# Fitting a minibinder to an I78 family peptidase inhibitor

How do you bind a surface where greasy side chains sit among charges and exposed backbone? A partner has to cover the nonpolar parts while compensating every polar group that it takes away from water. That is the problem posed by this site on our target, a member of the peptidase inhibitor I78 family. All the structures and binding outcomes here are computed predictions, and none comes from an assay.

Here is the target: MSSQCNLYNAQFFLGDVATTDNLLAVRNAAGVTKHRLEVPDGMYNLRTDADRIRVLVNEKNEIIELICG

And here is the starting binder, 91 residues long: MREILVEFEEGKSVRAIIDDGRVTLDLSNLSPEIAEMYERYAAKGFDKIAKSKEEQDIALHFHVGALEDAMPKDDYDRFFAAFERKLAEEA

This is the structural model for those sequences.
């Protein structure tokens, strides 16, 4: 049975530094097993994954956006 | 120099190398196509100097994410789980 990604639970990590511990906490809160750390100018394939949360960070590695898929 | 060897399947591994603040992945045990895709993707500026262990771990997460585009999904899923276990052991 597929995981369902829950942004409402994960949103509370916005602003935190994307440390290994915080990324684990984000995955646990969202109910997914994977993340992909992203930058605003990065290029990523278009494939979605219901068991992934995409974690966008700024230049200080602070989480600025969370996107299921 | 810091090295993390992630074995995720018999005969398949990724070695992460952090040297002088720079992260690289040794993909010699995987197909050349995977290495080529990774290098194109990583050229987008994942190559930040990472002085602290925290910064190095964050850089590793960027580089690991670049492998997702290059690897078959089942291989990547096994790799990602093994990578996370290795990081937890080093915490």

The binder engages mainly through two helices. Helix 2 runs from the target's Thr19, across Leu37, to Asn45 and Arg52, while helix 3 lies along the target's Lys34, Arg27 and Thr20. Each trial mutates the best design so far, which we call the incumbent, and is judged against it.

## 1. Lys86Arg

We begin with Lys86Arg, and predicted affinity is essentially unchanged. This helix 3 position makes no lasting contact with the target as either lysine or arginine, and the charge is the same. The starting design remains the incumbent.

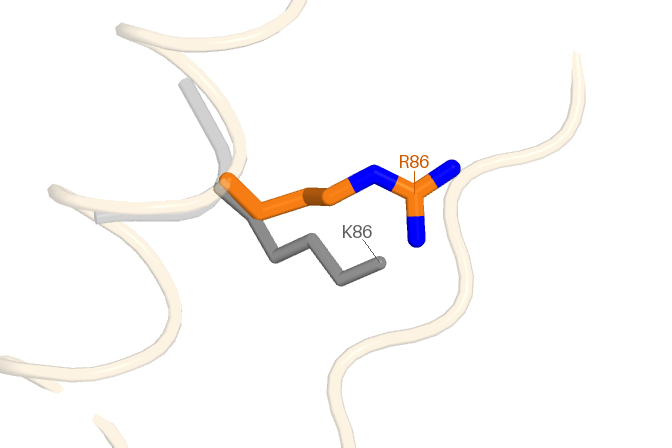
Lys86Arg, with the old side chain gray and the new one orange; target residues, blue in these close-ups, are too distant to appear here. Only one of the repeated predictions is pictured each time, with dashes for its possible hydrogen bonds; the text counts only contacts that most of the models share.

## 2. Lys48Tyr/His61Asp

Lys48Tyr/His61Asp produces a large predicted loss. The binder's His61, on helix 2, hydrogen-bonds to target Thr20 and His35 and rests against Leu23 and Leu37. Aspartate keeps His35 and Leu37 but gives up the others, and helix 3 loses its packing against target Arg27. A carboxylate probably suits this leucine-lined spot poorly, though we cannot exclude a cost from Tyr48, in a peripheral binder loop.

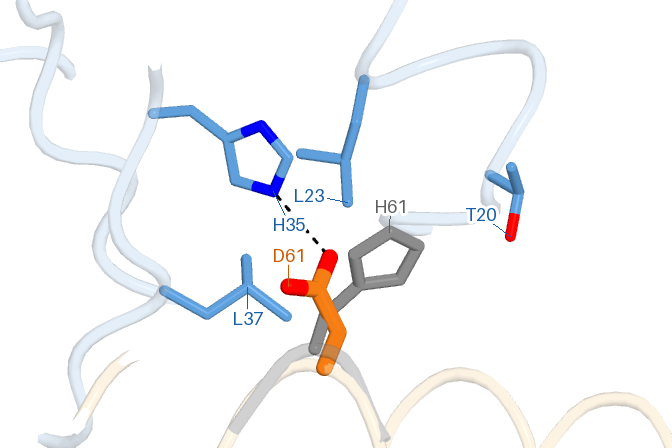
His61Asp beside target Thr20, Leu23, His35 and Leu37.

## 3. His61Ile

With His61Ile alone, the modelled interaction gets much weaker. The binder can no longer be placed reliably, so we have no new contacts to read. Isoleucine might suit the target's leucines, but it is branched and its side chain cannot hydrogen-bond. We can infer that histidine's flat, polar ring offers something that hydrophobicity alone does not.

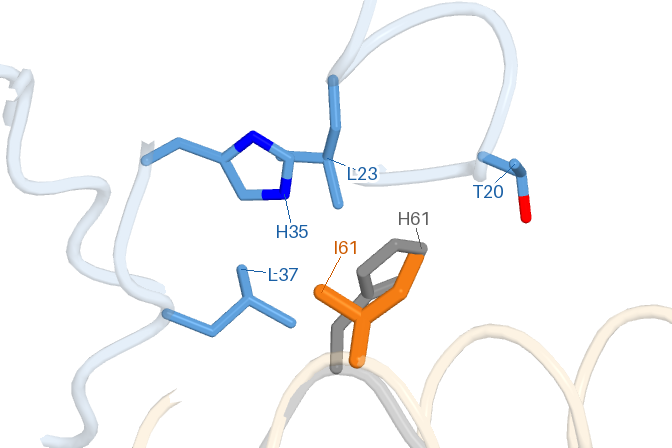
His61Ile among target Thr20, Leu23, His35 and Leu37.

## 4. Glu84Asp

Next comes Glu84Asp, and predicted affinity increases. On helix 3, glutamate both lies against target Arg27 and forms a salt bridge with it. Aspartate, one methylene shorter, keeps only the salt bridge. Perhaps the shorter chain loses less freedom on binding, but the contacts themselves do not explain the gain. We carry Asp84 forward.

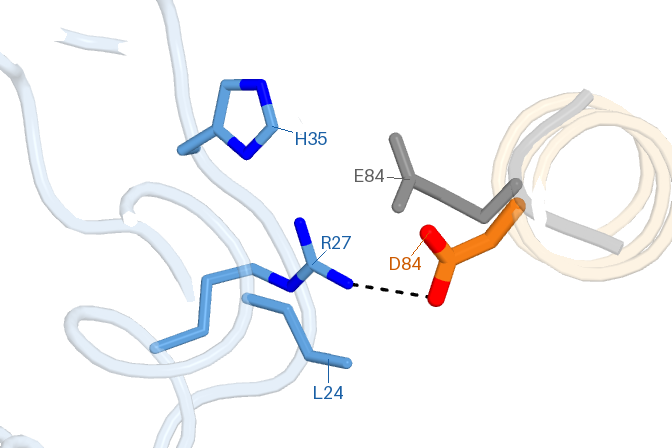
Glu84Asp near target Leu24, Arg27 and His35.

## 5. Lys48Tyr/Ile58Thr

For Lys48Tyr/Ile58Thr, the predicted effect is strongly negative. Ile58, on binder helix 2, covers target Ala18 and Asn61. Threonine adds a hydrogen bond to Asn61 but leaves Ala18, and the binder's loop contacts shift. Lost nonpolar coverage is a plausible cause. Notice, though, that binder Tyr48, which only grazes the target here, has now appeared in two large losses.

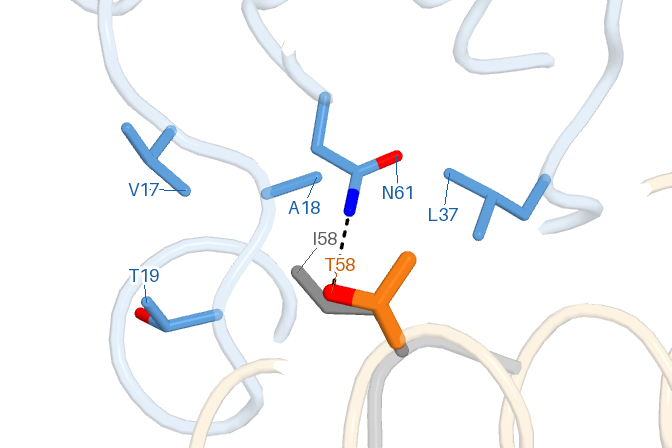
Ile58Thr with target Ala18, Thr19 and Asn61.

## 6. Asp77Glu/Asp84Glu

Predicted affinity decreases with Asp77Glu/Asp84Glu. Both helix 3 acids grow longer and both keep their salt bridges, position 77 to target Lys34 and position 84 to target Arg27. The second mutation undoes the gain of trial 4, which may be explanation enough.

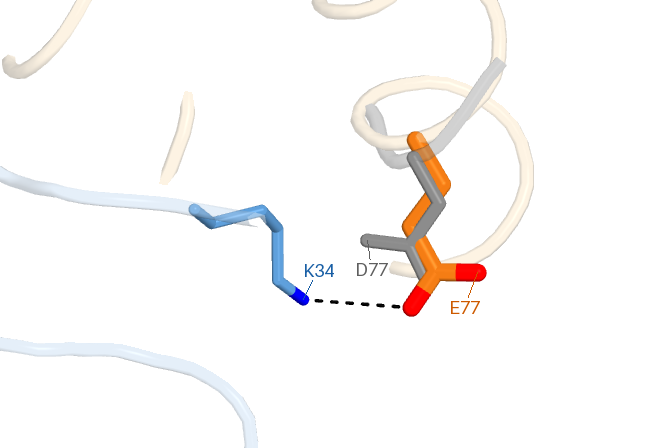
Asp77Glu next to target Lys34.

## 7. Lys73Gly

The predicted effect of Lys73Gly is neutral. Lys73, on binder helix 3, sits near another positive charge, target Lys34, and glycine makes no stable contact. You might expect removing that repulsion to help, but it may be weak in water, or offset by glycine's poor helix propensity. We keep the lysine.

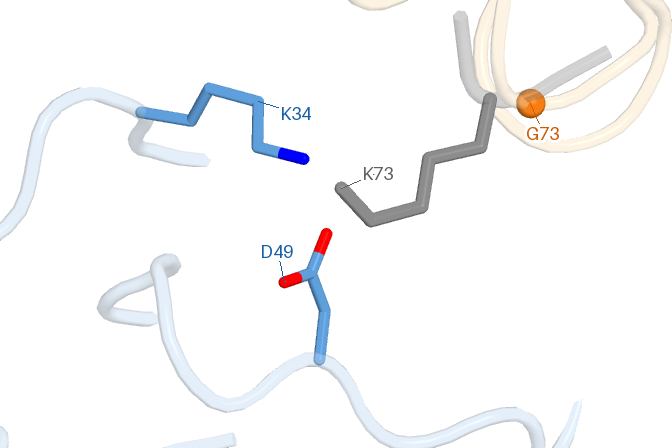
Lys73Gly near target Lys34 and Asp49.

## 8. His61Ser/Tyr76Asn

His61Ser/Tyr76Asn makes the modelled interaction far weaker. Serine, like aspartate earlier, keeps the hydrogen bond to target His35 and the contact with Leu37, but misses Thr20 and Leu23. Binder position 76, on helix 3, only brushes the target before and after. Suspicion therefore falls on losing histidine, as trial 3 also suggests, although this pair does not isolate it.

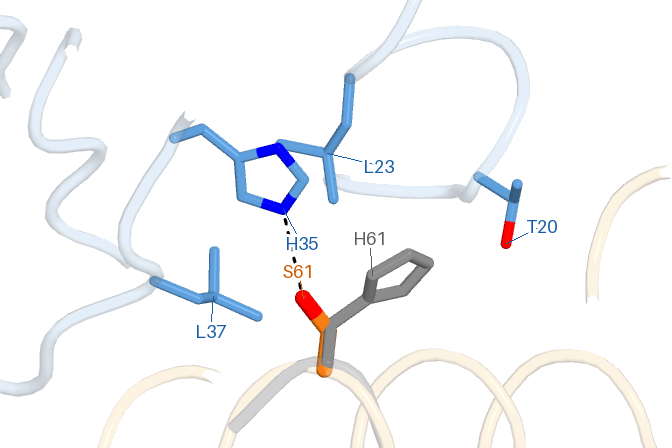
His61Ser with target Thr20, Leu23, His35 and Leu37.

## 9. Glu68Trp/Asp84Glu

Glu68Trp/Asp84Glu brings a predicted loss. Glu68, on binder helix 2, forms a salt bridge with target Arg52 while sitting close to the like-charged Asp49. Tryptophan gives up both charge interactions and lies across target Arg47, Asp49 and Arg52. Because the unfavorable return to Glu84 comes along too, we can say only that the larger ring does not make up for it.

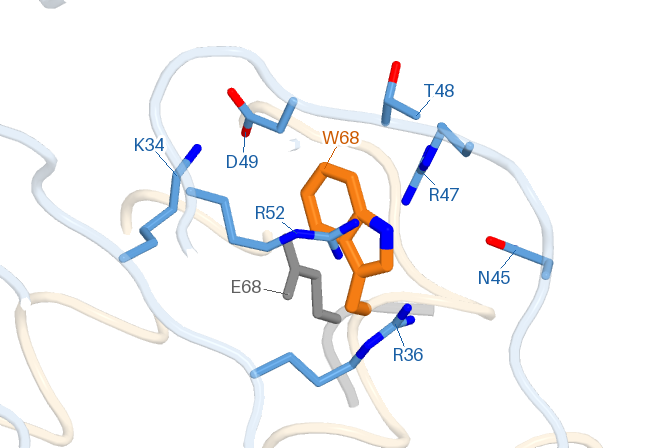
Glu68Trp beside target Arg47, Asp49 and Arg52.

## 10. Asp77Glu/Leu87Tyr

With Asp77Glu/Leu87Tyr, predicted affinity decreases sharply. Binder position 77 still pairs with target Lys34, and position 87, late in helix 3, still leans on target Thr20, so the contacts offer little explanation. Tyrosine may be too bulky there, but neither mutation is tested alone.

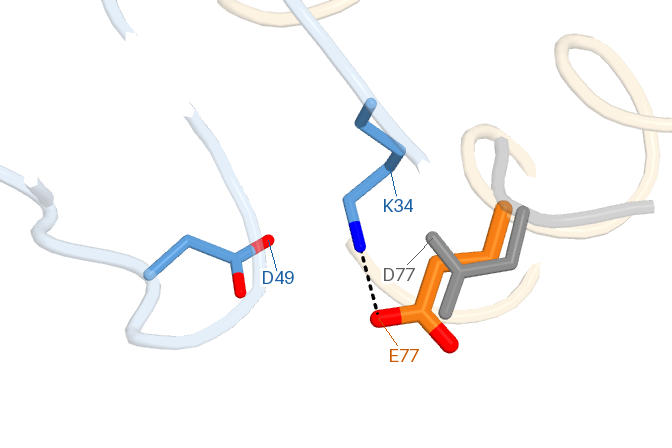
Asp77Glu with target Lys34 and Asp49.

## 11. Phe62Ala/Asp69Asn

Now take Phe62Ala/Asp69Asn, whose predicted effect is positive. Both positions are on helix 2. Phenylalanine covers target Leu37, Glu38, Val39 and Val57, a patch that alanine hardly reaches. At position 69, asparagine surrenders the salt bridge to target Arg36, but hydrogen-bonds to the backbone of both Met43 and Asn45 and touches Tyr44.

Meanwhile, binder Tyr41 on helix 1 settles against target Met43 and Tyr44, and binder Phe46 meets target Val39. The pair seems to let this target loop sit more snugly, though we cannot divide the credit here. Both mutations join the incumbent.

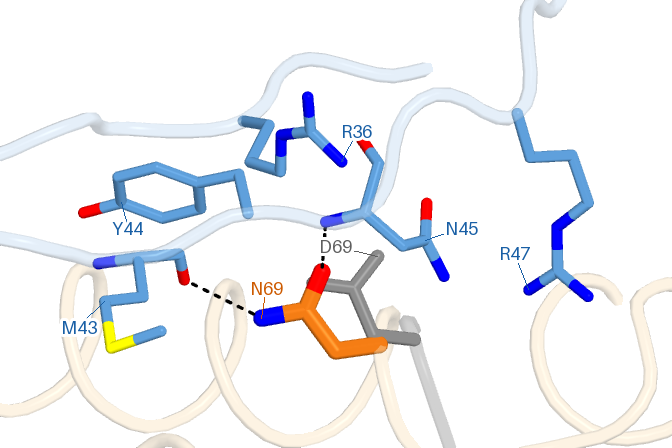
Asp69Asn among target Arg36, Met43, Tyr44 and Asn45.

## 12. Glu54Pro/Glu68Gln

Glu54Pro/Glu68Gln leaves the modelled interaction about as strong as before. Proline, early in helix 2, drops the contact with target Thr19. Glutamine replaces the salt bridge to target Arg52 with a hydrogen bond and removes the repulsion from Asp49, changes that may cancel. Neither acid looks essential, but the incumbent stands.

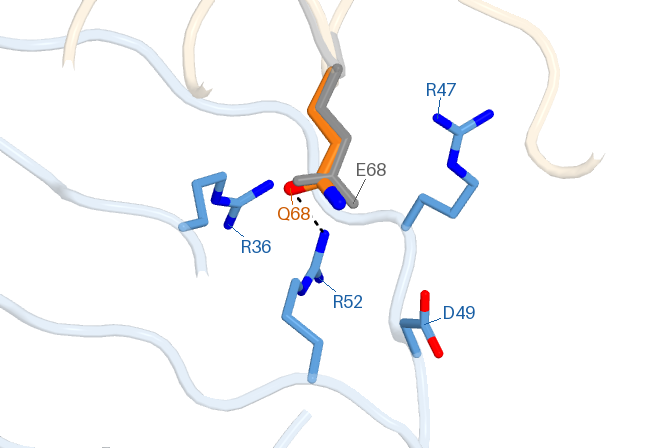
Glu68Gln near target Arg47, Asp49 and Arg52.

## 13. Tyr76Phe/Asp84Asn

From Tyr76Phe/Asp84Asn we get a predicted gain. Without its hydroxyl, the binder's ring at 76 goes from glancing contact to packing against target Lys34, whose long hydrocarbon stem can suit an aromatic face. Binder Asn84 loses the salt bridge and only skims target Arg27, while binder Tyr41 extends its contact to target Asn45. Either mutation could be responsible, but that salt bridge is evidently dispensable here. Both are carried forward.

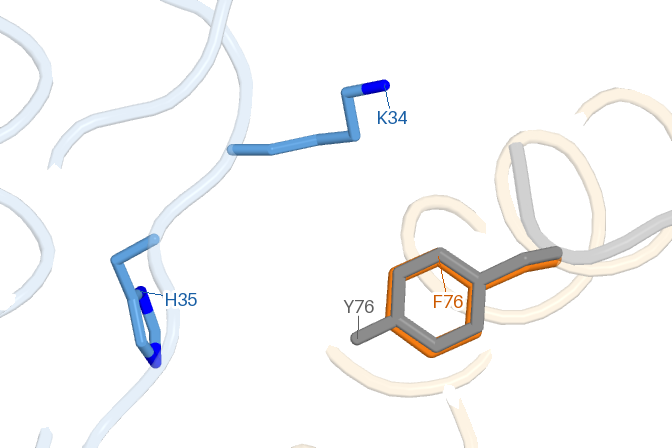
Tyr76Phe beside target Lys34 and His35.

## 14. Asn69Asp/Glu90Leu

The modelled interaction gets weaker with Asn69Asp/Glu90Leu. Aspartate recovers the salt bridge to target Arg36, but loses the Met43 backbone and Tyr44. Binder position 90, near the end of helix 3, has no persistent contact in either form, so position 69 is the likelier cause. An amide can donate hydrogen bonds to backbone carbonyls, which a carboxylate cannot do.

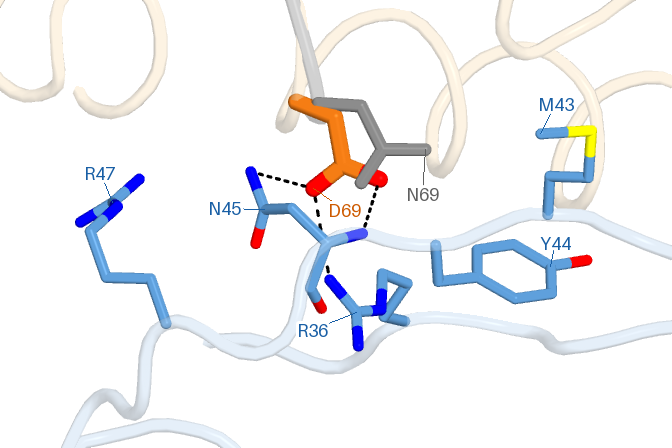
Asn69Asp with target Arg36, Met43, Tyr44 and Asn45.

## 15. Asn69Asp/Phe80Ser

Asn69Asp/Phe80Ser gives a large predicted loss. Position 69 makes much the same trade as before. In addition, binder Phe80 on helix 3 spans target Arg27, Lys34 and His35, whereas serine scarcely reaches Lys34. The deeper loss compared with trial 14 suggests that this aromatic coverage matters.

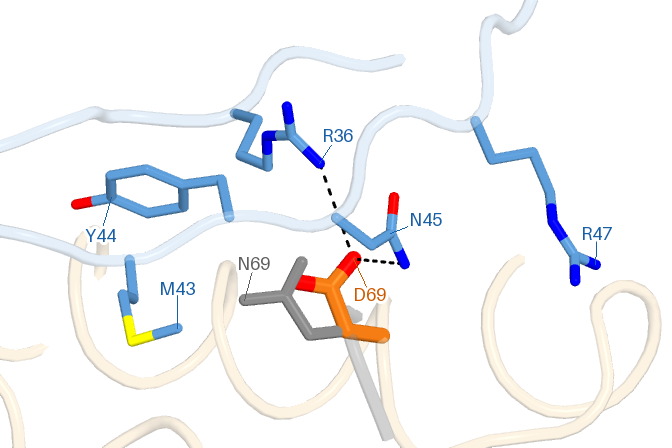
Asn69Asp amid target Arg36, Met43, Tyr44, Asn45 and Arg47.

## 16. Ala62Trp/Asp77Gln

Predicted affinity decreases steeply for Ala62Trp/Asp77Gln, and no dependable binding arrangement emerges. Tryptophan may overfill the space by target Leu37 and Val39, even though phenylalanine fits there in earlier designs. Glutamine also removes the charge that pairs with target Lys34. We cannot separate those explanations.

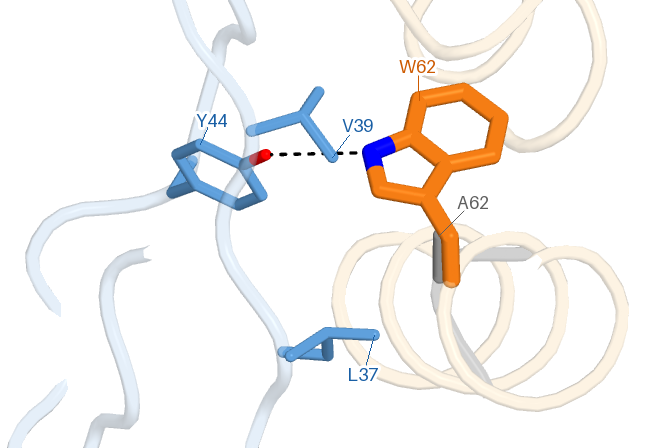
Ala62Trp near target Leu37, Val39 and Tyr44.

## 17. Tyr41Leu/Gly65Tyr

Tyr41Leu/Gly65Tyr has a strongly negative predicted effect, leaving the binder's placement uncertain. In the incumbent, Tyr41 lies along target Met43, Tyr44 and Asn45, while Gly65 on helix 2 just meets target Arg36. Leucine may cover that loop less well, and a ring in place of glycine may push the helix away.

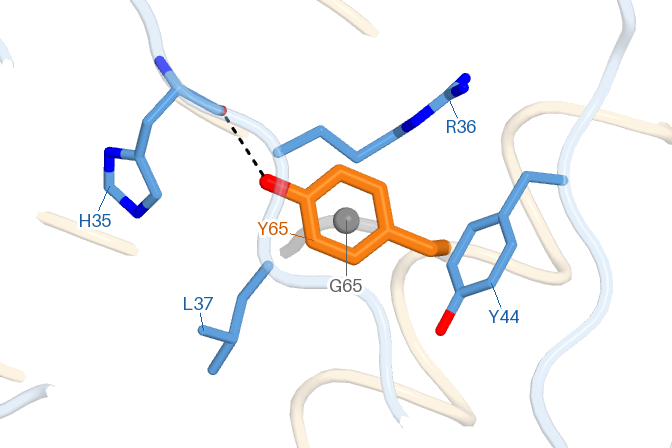
Gly65Tyr among target His35, Arg36, Leu37 and Tyr44.

## 18. Gly65Val/Glu68Ala

With Gly65Val/Glu68Ala, the modelled interaction becomes much weaker, again without a trustworthy pose. Alanine cannot pair with target Arg52, but trial 12 suggests that the charge at binder position 68 is expendable. Crowding by valine at 65 is thus a reasonable inference, though unproven. The incumbent is retained.

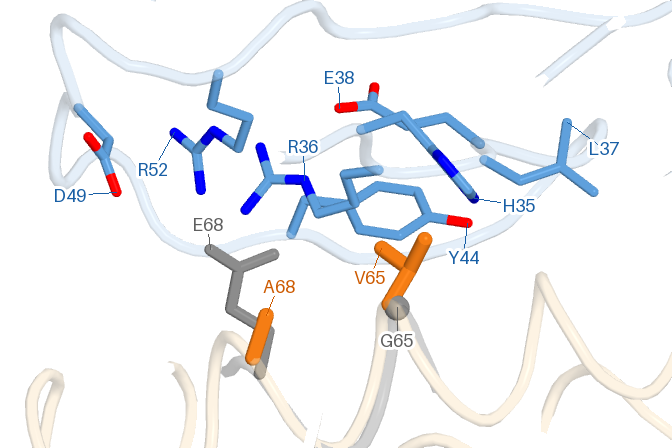
Gly65Val/Glu68Ala laid onto the earlier design's pose, with target His35, Arg36, Leu37, Asp49 and Arg52.

## What this target wants

The best design is the incumbent from trial 13, carrying Phe62Ala/Asp69Asn/Tyr76Phe/Glu84Asn, with a large predicted gain over the start.

Its sequence is: MREILVEFEEGKSVRAIIDDGRVTLDLSNLSPEIAEMYERYAAKGFDKIAKSKEEQDIALHAHVGALENAMPKDDFDRFFAAFNRKLAEEA

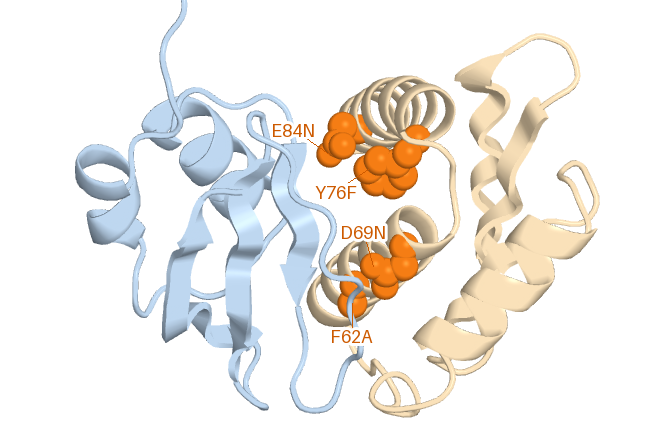
The final complex, with the target pale blue, the binder pale orange and side chains that differ from the start as orange spheres.

On binder helix 2, the predictions favor histidine at 61, which hydrogen-bonds to target Thr20 and His35 while lying against Leu23 and Leu37. Mostly through paired mutations, they also point to nonpolar isoleucine at 58, glycine at 65, and alanine at 62 together with asparagine at 69. That neutral amide and the binder's aromatic Tyr41 hold the target loop from Met43 to Asn45.

On helix 3, they favor phenylalanines at 76 and 80 around target Lys34, with binder Asp77 retained as its charge partner. Salt bridges elsewhere appear negotiable: the best design does without those at binder positions 69 and 84, and glutamine seems acceptable at 68.

The predictions argue against replacing binder His61, putting small polar residues at 58 or 80, or adding bulk at 65, and they urge caution with tryptophan at 62 and tyrosine at 48 or 87. For all its charges, this site is predicted to reward close fit and well-placed hydrogen bonds more than additional salt bridges.